Designing a nanobody against a YbaB/EbfC family protein

The target is a YbaB/EbfC family DNA-binding protein from Mycobacteriales.

Target sequence: MTEPAHFAGAAVSRSGLISVETTETGLPLSISVDPSELGRDPEQLARDIVRLCRQAANRAKLMRRAALTEVGVGEDIMKRLGLPTADAVALQEAAEEDEIGYDPGSWLRTAYE

Starting nanobody, numbered sequentially along the chain: QVKLEESGGGSVQTGGSLRLTCAASGRTSDIYRMGWFRQAPGKEREFVSGIEWIGGRTGYADSVKGRFTISRDNAKNTVDLQMNSLKPEDTAIYYCAANVFRRVGGRLRLSIYWGQGTQVTVSS

This is the structural model for those sequences.
């Protein structure tokens, strides 16, 4: 079975005001920044975007892992391909952020167009 | 569109357990995370628990930590909330929620979808 040419992953900031989509290697496919973020320190905004791109890339890799698991690829091959486990991604994200999903406002800050 | 359907609500005595299930249908491939909110009479809807769809990262409100466990089954497109050691203050309508990526005008945004809610009543 041929896997898709690219898996894309996505991540959002805790506030919900920054969204990114990347390839498995972290190549940005889209970056959306709410105008309210543009008044921030540019260096901090840039660091947040870099962090989100890393998170998006890891999530894309988890999608590839899931696809390979479905067709019976074993853990040894997954490791050689550099595909992180869900636990490893969760641990990495926890180290980069204080909380997961605890800002109720982030669930509700959506774009309606 | 994503549709969410809750099940498993009901009445139990203090100290009891219930398991809620939320089934997602429709365009589920763009789900970023799913979770549970609850609303007691006269109060605002509050976050209970959430789970990220791809990485499985979970979160809990302080009031339910250690008593509630959220889990997901991506093959079935379901999220479960195991509620143990229930207290009268857990009485509420429990709503399944999903954050789903949508592309609007070239921008990638999260939208929220809600289930209709399922009543949980914990009697003393």
């Amino acid at each position: 079975m041929t896997e898709p040419a690219h898996f894309a992953g996505a991540a959002v900031s805790r506030s919900g005001l920054i969204s990114v989509e990347t390839t498995e290697t972290g190549l940005p496919l889209s970056i959306s920044v709410d105008p309210s973020e543009l008044g921030r320190d540019p260096e901090q905004l840039a660091r947040d975007i870099v962090r989100l791109c890393r998170q998006a890339a890891n999530r894309a890799k988890l999608m590839r892992r899931a696809a390979l698991t479905e067709v019976g690829v074993g853990e040894d091959i997954m490791k050689r391909l550099g595909l992180p486990t869900a636990d490893a991604v969760a641990l990495q994200e926890a180290a980069e952020e204080d909380e997961i999903g605890y800002d109720p406002g982030s669930w509700l800050r959506t774009a309606y167009e | 569109q994503v549709k969410l359907e809750e099940s498993g609500g009901g009445s139990v005595q203090t100290g009891g357990s219930l398991r809620l299930t939320c089934a997602a249908s429709g365009r589920t491939s763009d789900i970023y995370r799913m979770g549970w909110f609850r609303q007691a009479p006269g109060k605002e809807r509050e976050f209970v628990s959430g789970i990220e769809w791809i990485g499985g990262r979970t979160g809990y409100a302080d009031s339910v930590k250690g008593r509630f466990t959220i889990s997901r089954d991506n093959a079935k497109n379901t999220v479960d909330l195991q509620m143990n050691s229930l207290k009268p203050e857990d009485t509420a309508i429990y709503y399944c929620a999903a954050n789903v990526f949508r592309r609007v005008g070239g921008r990638l945004r999260l939208s929220i979808y809600w289930g209709q809610g399922t009543q949980v009543t914990v009697s003393s």

All structures and binding effects here are computed predictions, untested by experiment.

1. How does changing the binder's arginine 33 to methionine rate for affinity: positive, negative or null? Result: Negative, by prediction. In CDR1, Arg33 hydrogen-bonds to target Ser106 and rests against Trp107. Methionine lacks those polar groups, which may matter, but the variant cannot be placed reliably on the target. The starting nanobody remains the working design.

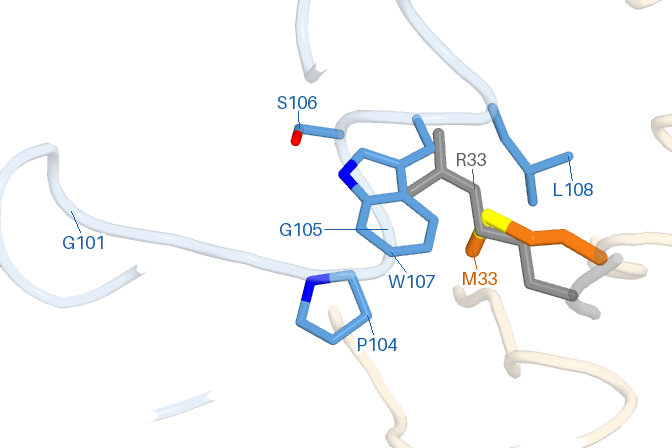
Arginine 33 to methionine near target Ser106 and Trp107, with the old side chain gray, the new one orange and target residues blue. Only one of the repeated predictions is pictured each time, with dashes for its possible hydrogen bonds; the discussion ignores those that don't recur across predictions.

2. Do arginine 33 to lysine, arginine 103 to leucine and leucine 108 to valine improve binding, or are they a liability? Result: They are a predicted liability and are dropped. In CDR3, Arg103 forms a salt bridge with target Glu21, which binder Leu108 also touches. Leucine cannot keep that bridge, but with three substitutions and no dependable model, the cause stays open.

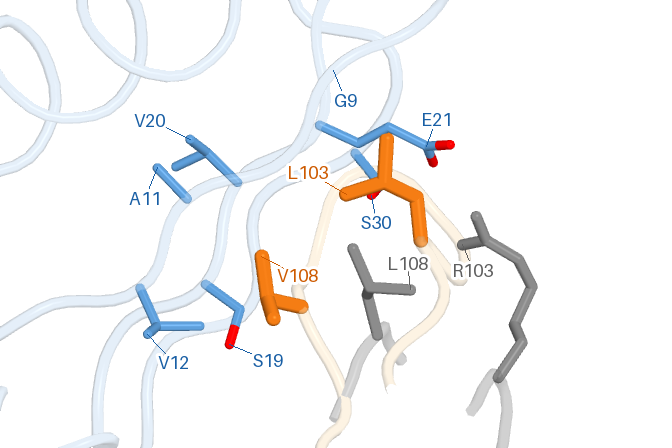
Leucine 108 to valine and arginine 103 to leucine, overlaid on the earlier pose near target Ser19 and Glu21.

3. If the binder carried glycine 55 to threonine, would binding get stronger? Result: Yes, it is predicted to strengthen. Gly55 in CDR2 only grazes target Ala90. Threonine reaches target Arg59, while binder Arg57 settles against Ala90, so a small side chain seems to fill useful space. Thr55 joins the working design.

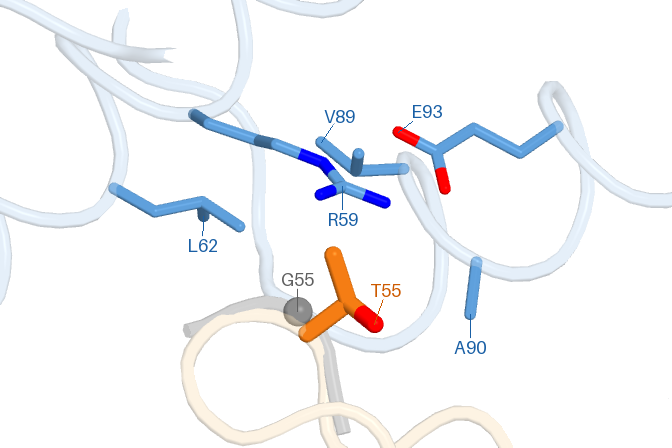
Glycine 55 to threonine, with target Arg59, Val89 and Ala90.

4. Is phenylalanine 101 to leucine expected to enhance or reduce affinity? Result: It is expected to do neither. The CDR3 ring lies against target Ala10 and Val12, which leucine only brushes. New contacts may compensate, including a hydrogen bond from binder Tyr32 to the Val12 backbone. The working design is unchanged.

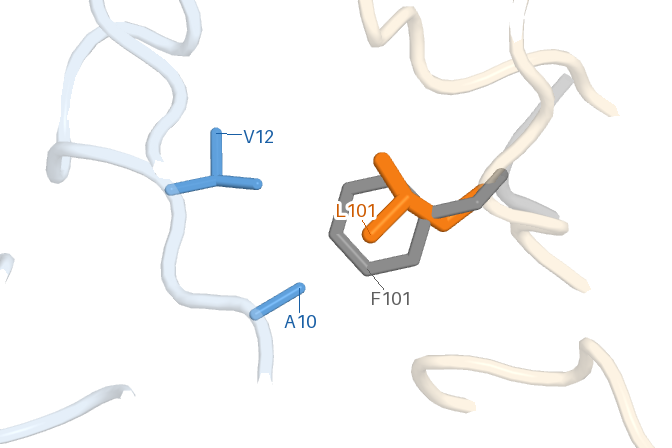
Phenylalanine 101 to leucine beside target Ala10 and Val12.

5. Are isoleucine 54 to leucine, phenylalanine 101 to leucine and arginine 107 to tyrosine positive, negative or null for affinity? Result: Positive, as modelled, and all three are kept. Leu54 in CDR2 stays against target Arg59 and trades Leu62 for Met63. Tyr107 in CDR3 lies on target Ser32, which arginine hardly reaches, while Leu101 again loosens contact with target Ala10 and Val12. Since Leu101 alone is neutral, the gain probably involves one or both of the others.

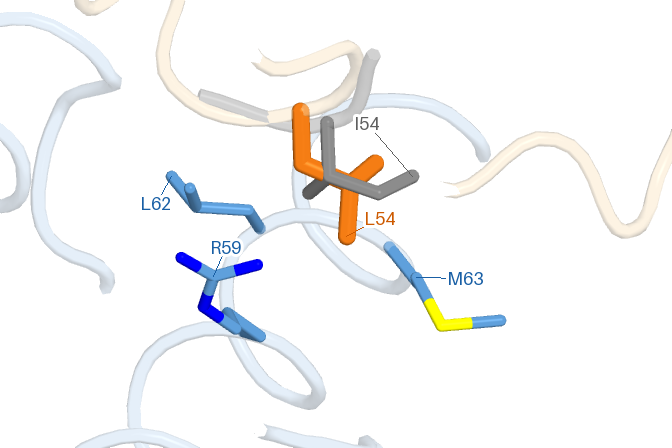
Isoleucine 54 to leucine, with target Arg59, Leu62 and Met63.

6. Do arginine 57 to tryptophan, glycine 59 to phenylalanine and glycine 106 to glutamine help binding or hinder it? Result: They are predicted to hinder it and are set aside. Trp57 in CDR2 keeps contact with target Ala90 and Ala94 but loses arginine's salt bridge to Glu97. Phe59 meets target Tyr102, and Gln106 skims target Ser30. The lost charge pairing on this acidic helix may outweigh those additions.

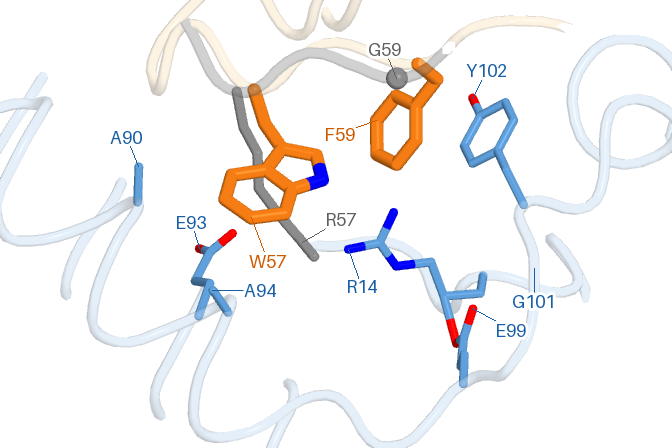
Arginine 57 to tryptophan and glycine 59 to phenylalanine, with target Ala90, Glu93, Ala94 and Tyr102.

7. Would isoleucine 51 to tyrosine and glycine 106 to alanine strengthen binding? Result: No, predicted binding stays about the same. Neither original residue holds steady contact. Tyr51 in CDR2 and Ala106 in CDR3 only graze target Trp107 and Ser30, respectively, apparently too lightly to matter. Neither is kept.

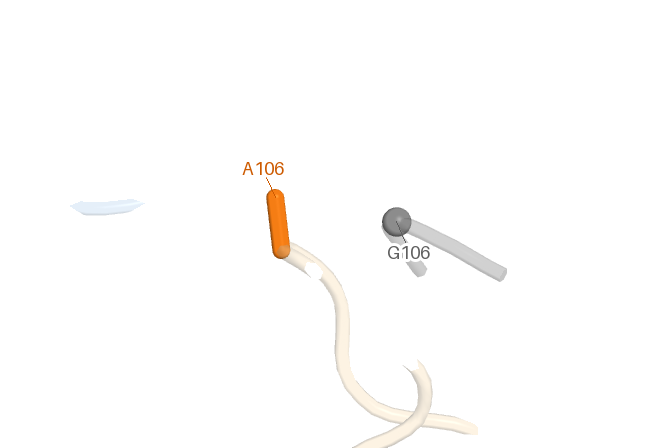
Glycine 106 to alanine, with the old binder overlaid on the new pose and no target residue close enough to draw.

8. Should we expect isoleucine 112 to threonine to raise or lower affinity? Result: Neither is expected. Ile112 in CDR3 rests on target Trp107, whereas threonine hydrogen-bonds to its backbone, and framework Phe37 loses contact with target Leu108. The exchange looks roughly even, and Ile112 stays.

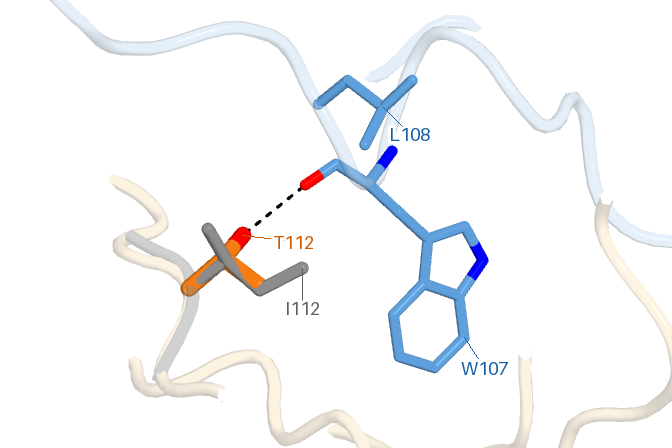
Isoleucine 112 to threonine beside target Trp107 and Leu108.

9. How do glutamate 52 to leucine, asparagine 99 to phenylalanine and arginine 109 to threonine rate for affinity? Result: Strongly negative, by prediction, so none is kept. Binder Glu52 forms a salt bridge with target Arg59, Asn99 hydrogen-bonds to the target's Trp107 backbone, and binder Arg109 touches target Ala111. Replacing polar partners with hydrophobic ones is a plausible cost, but no reliable pose emerges to confirm it.

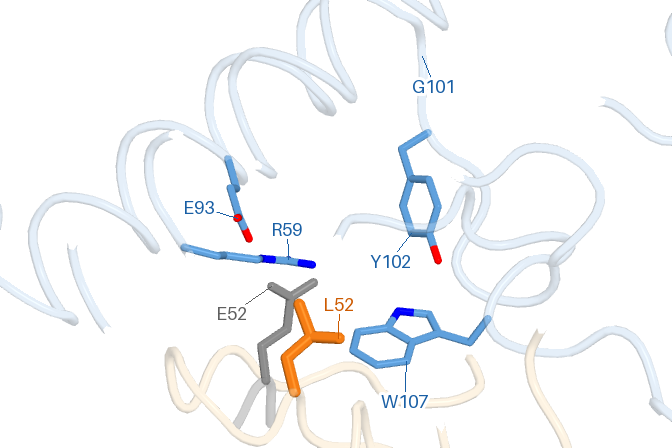
Glutamate 52 to leucine, with target Arg59, Glu93 and Trp107.

10. Does glycine 59 to leucine improve binding, or is it a liability? Result: Neither; it is modelled as neutral. Leucine turns a glancing CDR2 contact with target Tyr102 into fuller packing. Possibly offsetting this, binder Phe37 leaves target Leu108, and the binder's own Leu108 loses a backbone hydrogen bond to target Ser19. Gly59 stays.

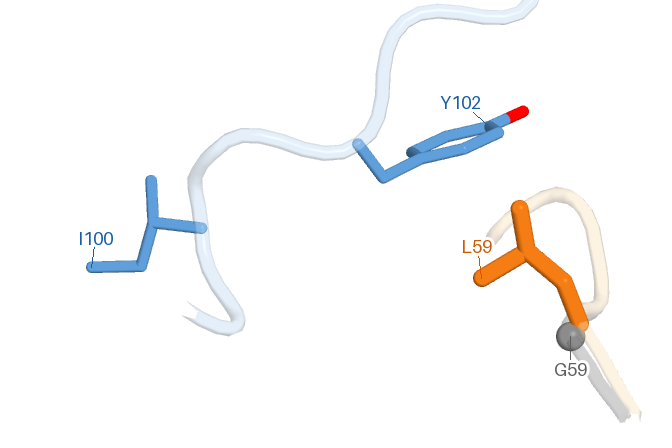
Glycine 59 to leucine near target Ile100 and Tyr102.

11. If the binder carried glycine 35 to aspartate, threonine 55 to glutamine and leucine 110 to methionine, would it bind more tightly? Result: No, predicted binding weakens greatly. Gln55 exchanges packing against target Val89 and Ala90 for a hydrogen bond to Glu93. Met110 has less contact with target Val12 than leucine, and Asp35 puts a charge near target Trp107 and Ala111. The binder shifts, and its Tyr32 loses the bond to Val12. Any of these could contribute, and the design is dropped.

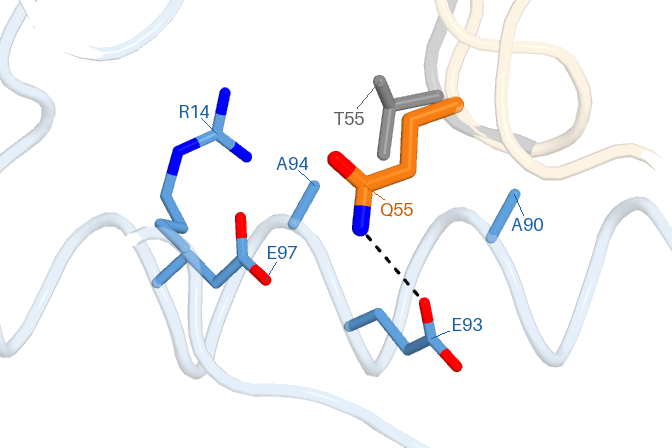
Threonine 55 to glutamine near target Ala90 and Glu93, with the old binder overlaid on the new pose.

12. Is tyrosine 32 to threonine expected to enhance or reduce affinity? Result: It is expected to reduce it sharply. Tyr32 in CDR1 lies against target Ala11, Val12 and Arg59, hydrogen-bonding to Arg59 and the Val12 backbone. Threonine makes no lasting contact, apparently being too short to span strand and helix despite its hydroxyl. Tyr32 stays.

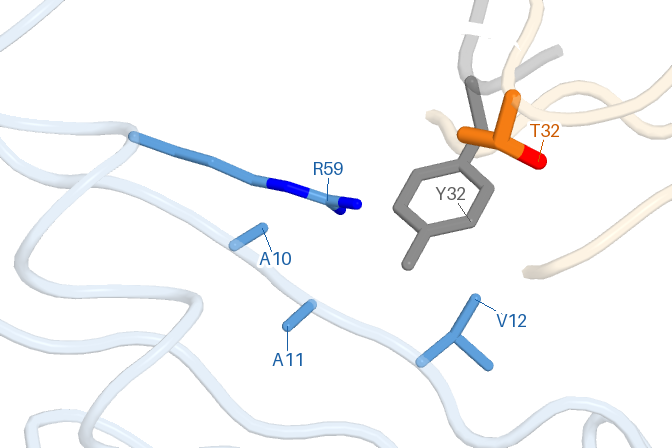
Tyrosine 32 to threonine, with target Ala11, Val12 and Arg59.

13. Do leucine 54 to lysine and arginine 109 to valine rate as positive, negative or null? Result: Strongly negative for computed affinity, and both are discarded. Leu54 sits against target Arg59 and Met63, and binder Arg109 against target Ala111. Lysine may be repelled by Arg59, but the variant has no trustworthy pose, and the valine could also be responsible.

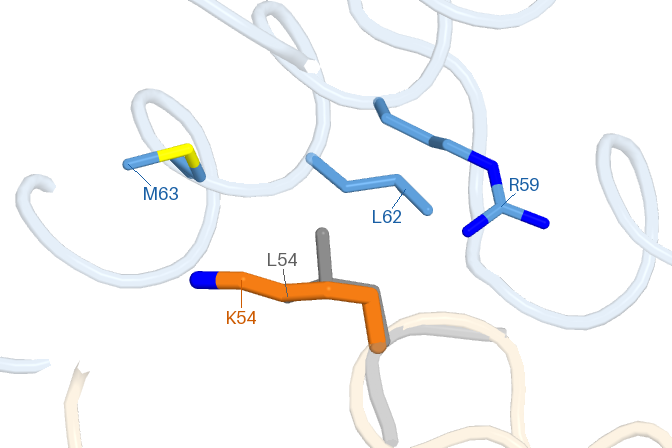
Leucine 54 to lysine, overlaid on the earlier pose beside target Arg59, Leu62 and Met63.

14. Are asparagine 99 to aspartate and leucine 110 to methionine an improvement or a liability? Result: A predicted liability, so neither is kept. In CDR3, Met110 preserves contact with target Val12, but Asp99 loses its hold on target Trp107. Aspartate's side chain cannot donate a hydrogen bond as asparagine's does, which may explain this. Binder Leu54 and Tyr107 also lose packing contacts.

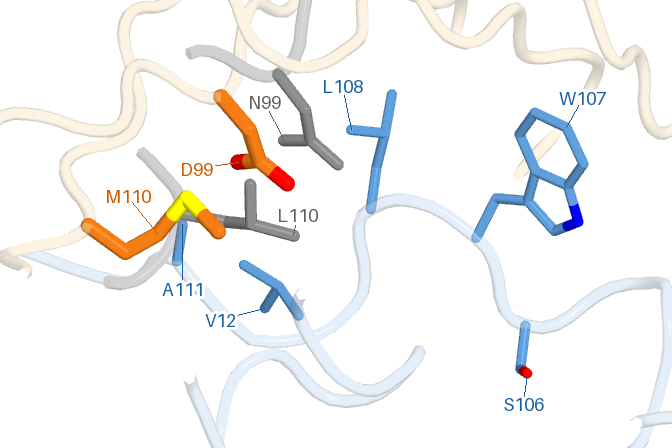
Leucine 110 to methionine and asparagine 99 to aspartate, with target Val12 and Trp107.

15. Would glutamate 52 to valine, arginine 103 to serine and serine 111 to tyrosine make binding stronger? Result: No, it is predicted to become much weaker. The substitutions remove the binder's salt-bridge partners for target Arg59 and Glu21 and add bulk where Ser111 brushes target Ala111. Lost charge pairing is a reasonable suspect, though the variant's placement is uncertain. The working design stands.

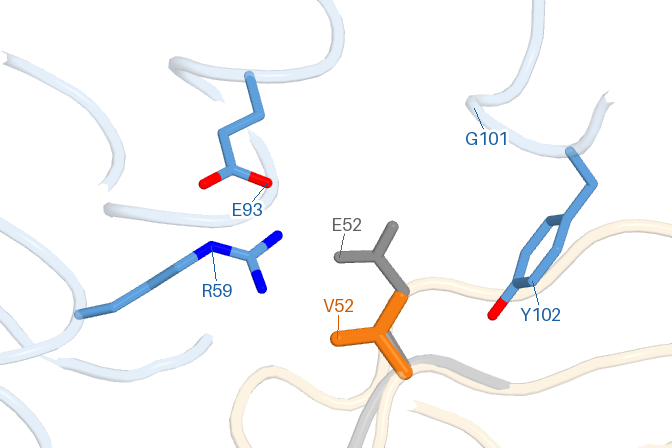
Glutamate 52 to valine, overlaid on the earlier pose near target Arg59 and Glu93.

16. Are arginine 33 to glutamate and threonine 58 to asparagine expected to enhance or reduce affinity? Result: They are expected to enhance it greatly, and both are kept. Position 33 trades target Ser106 and Trp107 for Leu108 and Arg109, forming a salt bridge with that arginine and a hydrogen bond to its backbone. Binder Glu52 gains bridges to target Arg14 and Arg109, and Tyr32 also meets the latter. Asn58 just grazes target Trp107, where threonine has no steady contact. Better charge matching is the likely reason, although neither substitution is tested alone.

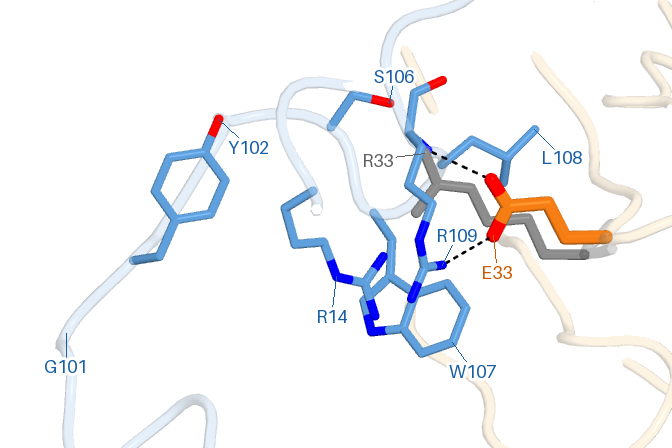
Arginine 33 to glutamate, with target Ser106, Trp107, Leu108 and Arg109.

17. Is glutamate 52 to proline positive, negative or null for affinity? Result: Strongly negative, as modelled. Glu52 in CDR2 pairs with target Arg14, Arg59 and Arg109, whereas proline merely brushes Trp107. The binder shifts, and its Glu33 loses packing and hydrogen bonding with target Arg109. The missing charge probably matters, perhaps along with proline's rigid backbone. Glu52 stays.

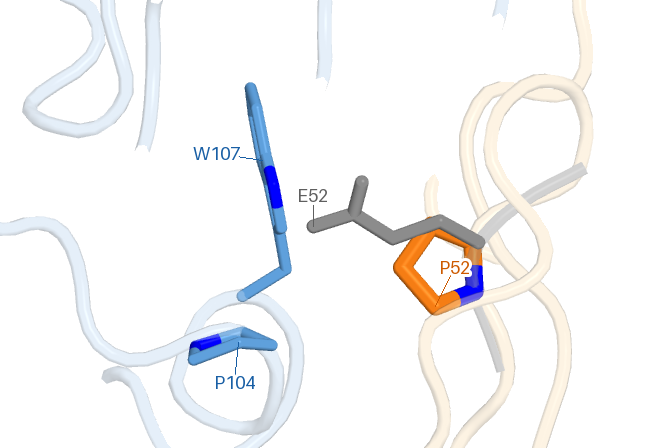
Glutamate 52 to proline near target Pro104 and Trp107, with the old binder overlaid on the new pose.

The best design overall is design 16, which carries Glu33, Leu54, Thr55, Asn58, Leu101 and Tyr107. Its interface is modelled with confidence, and it is predicted to bind far better than the start.

Final sequence: QVKLEESGGGSVQTGGSLRLTCAASGRTSDIYEMGWFRQAPGKEREFVSGIEWLTGRNGYADSVKGRFTISRDNAKNTVDLQMNSLKPEDTAIYYCAANVLRRVGGYLRLSIYWGQGTQVTVSS

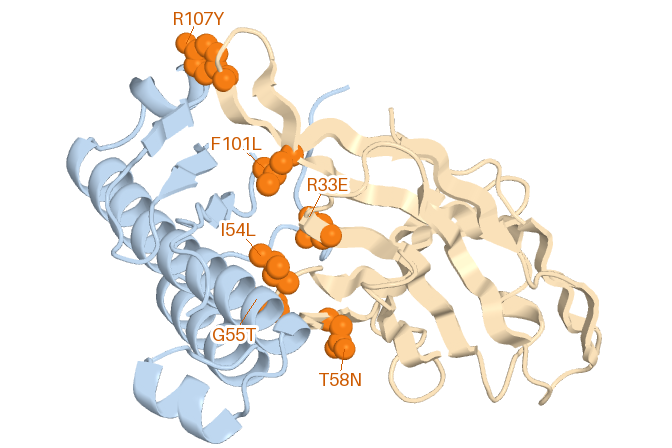
The final complex, with the target pale blue, the binder pale orange and side chains that differ from the start as orange spheres.

The predictions favor acidic side chains at binder positions 33 and 52, facing the target's arginines, and a tyrosine at 32 that spans target Val12 and Arg59. Along the target's helices, they favor nonpolar Leu54, compact Thr55 and positively charged Arg57, which pairs with target Glu97. In CDR3, the best design uses Asn99 to hydrogen-bond to the target backbone, Arg103 to pair with target Glu21, and Tyr107 and Leu110 for packing.

The clearest things to avoid are shortening Tyr32 and replacing Glu52 with a nonpolar residue. Designs with lysine at 54, aspartate at 35 or 99, or no arginine at 57 or 103 are also predicted to bind less well, though those substitutions only appear alongside others. Extra bulk at 51, 59 or 106 brings no predicted gain in these designs.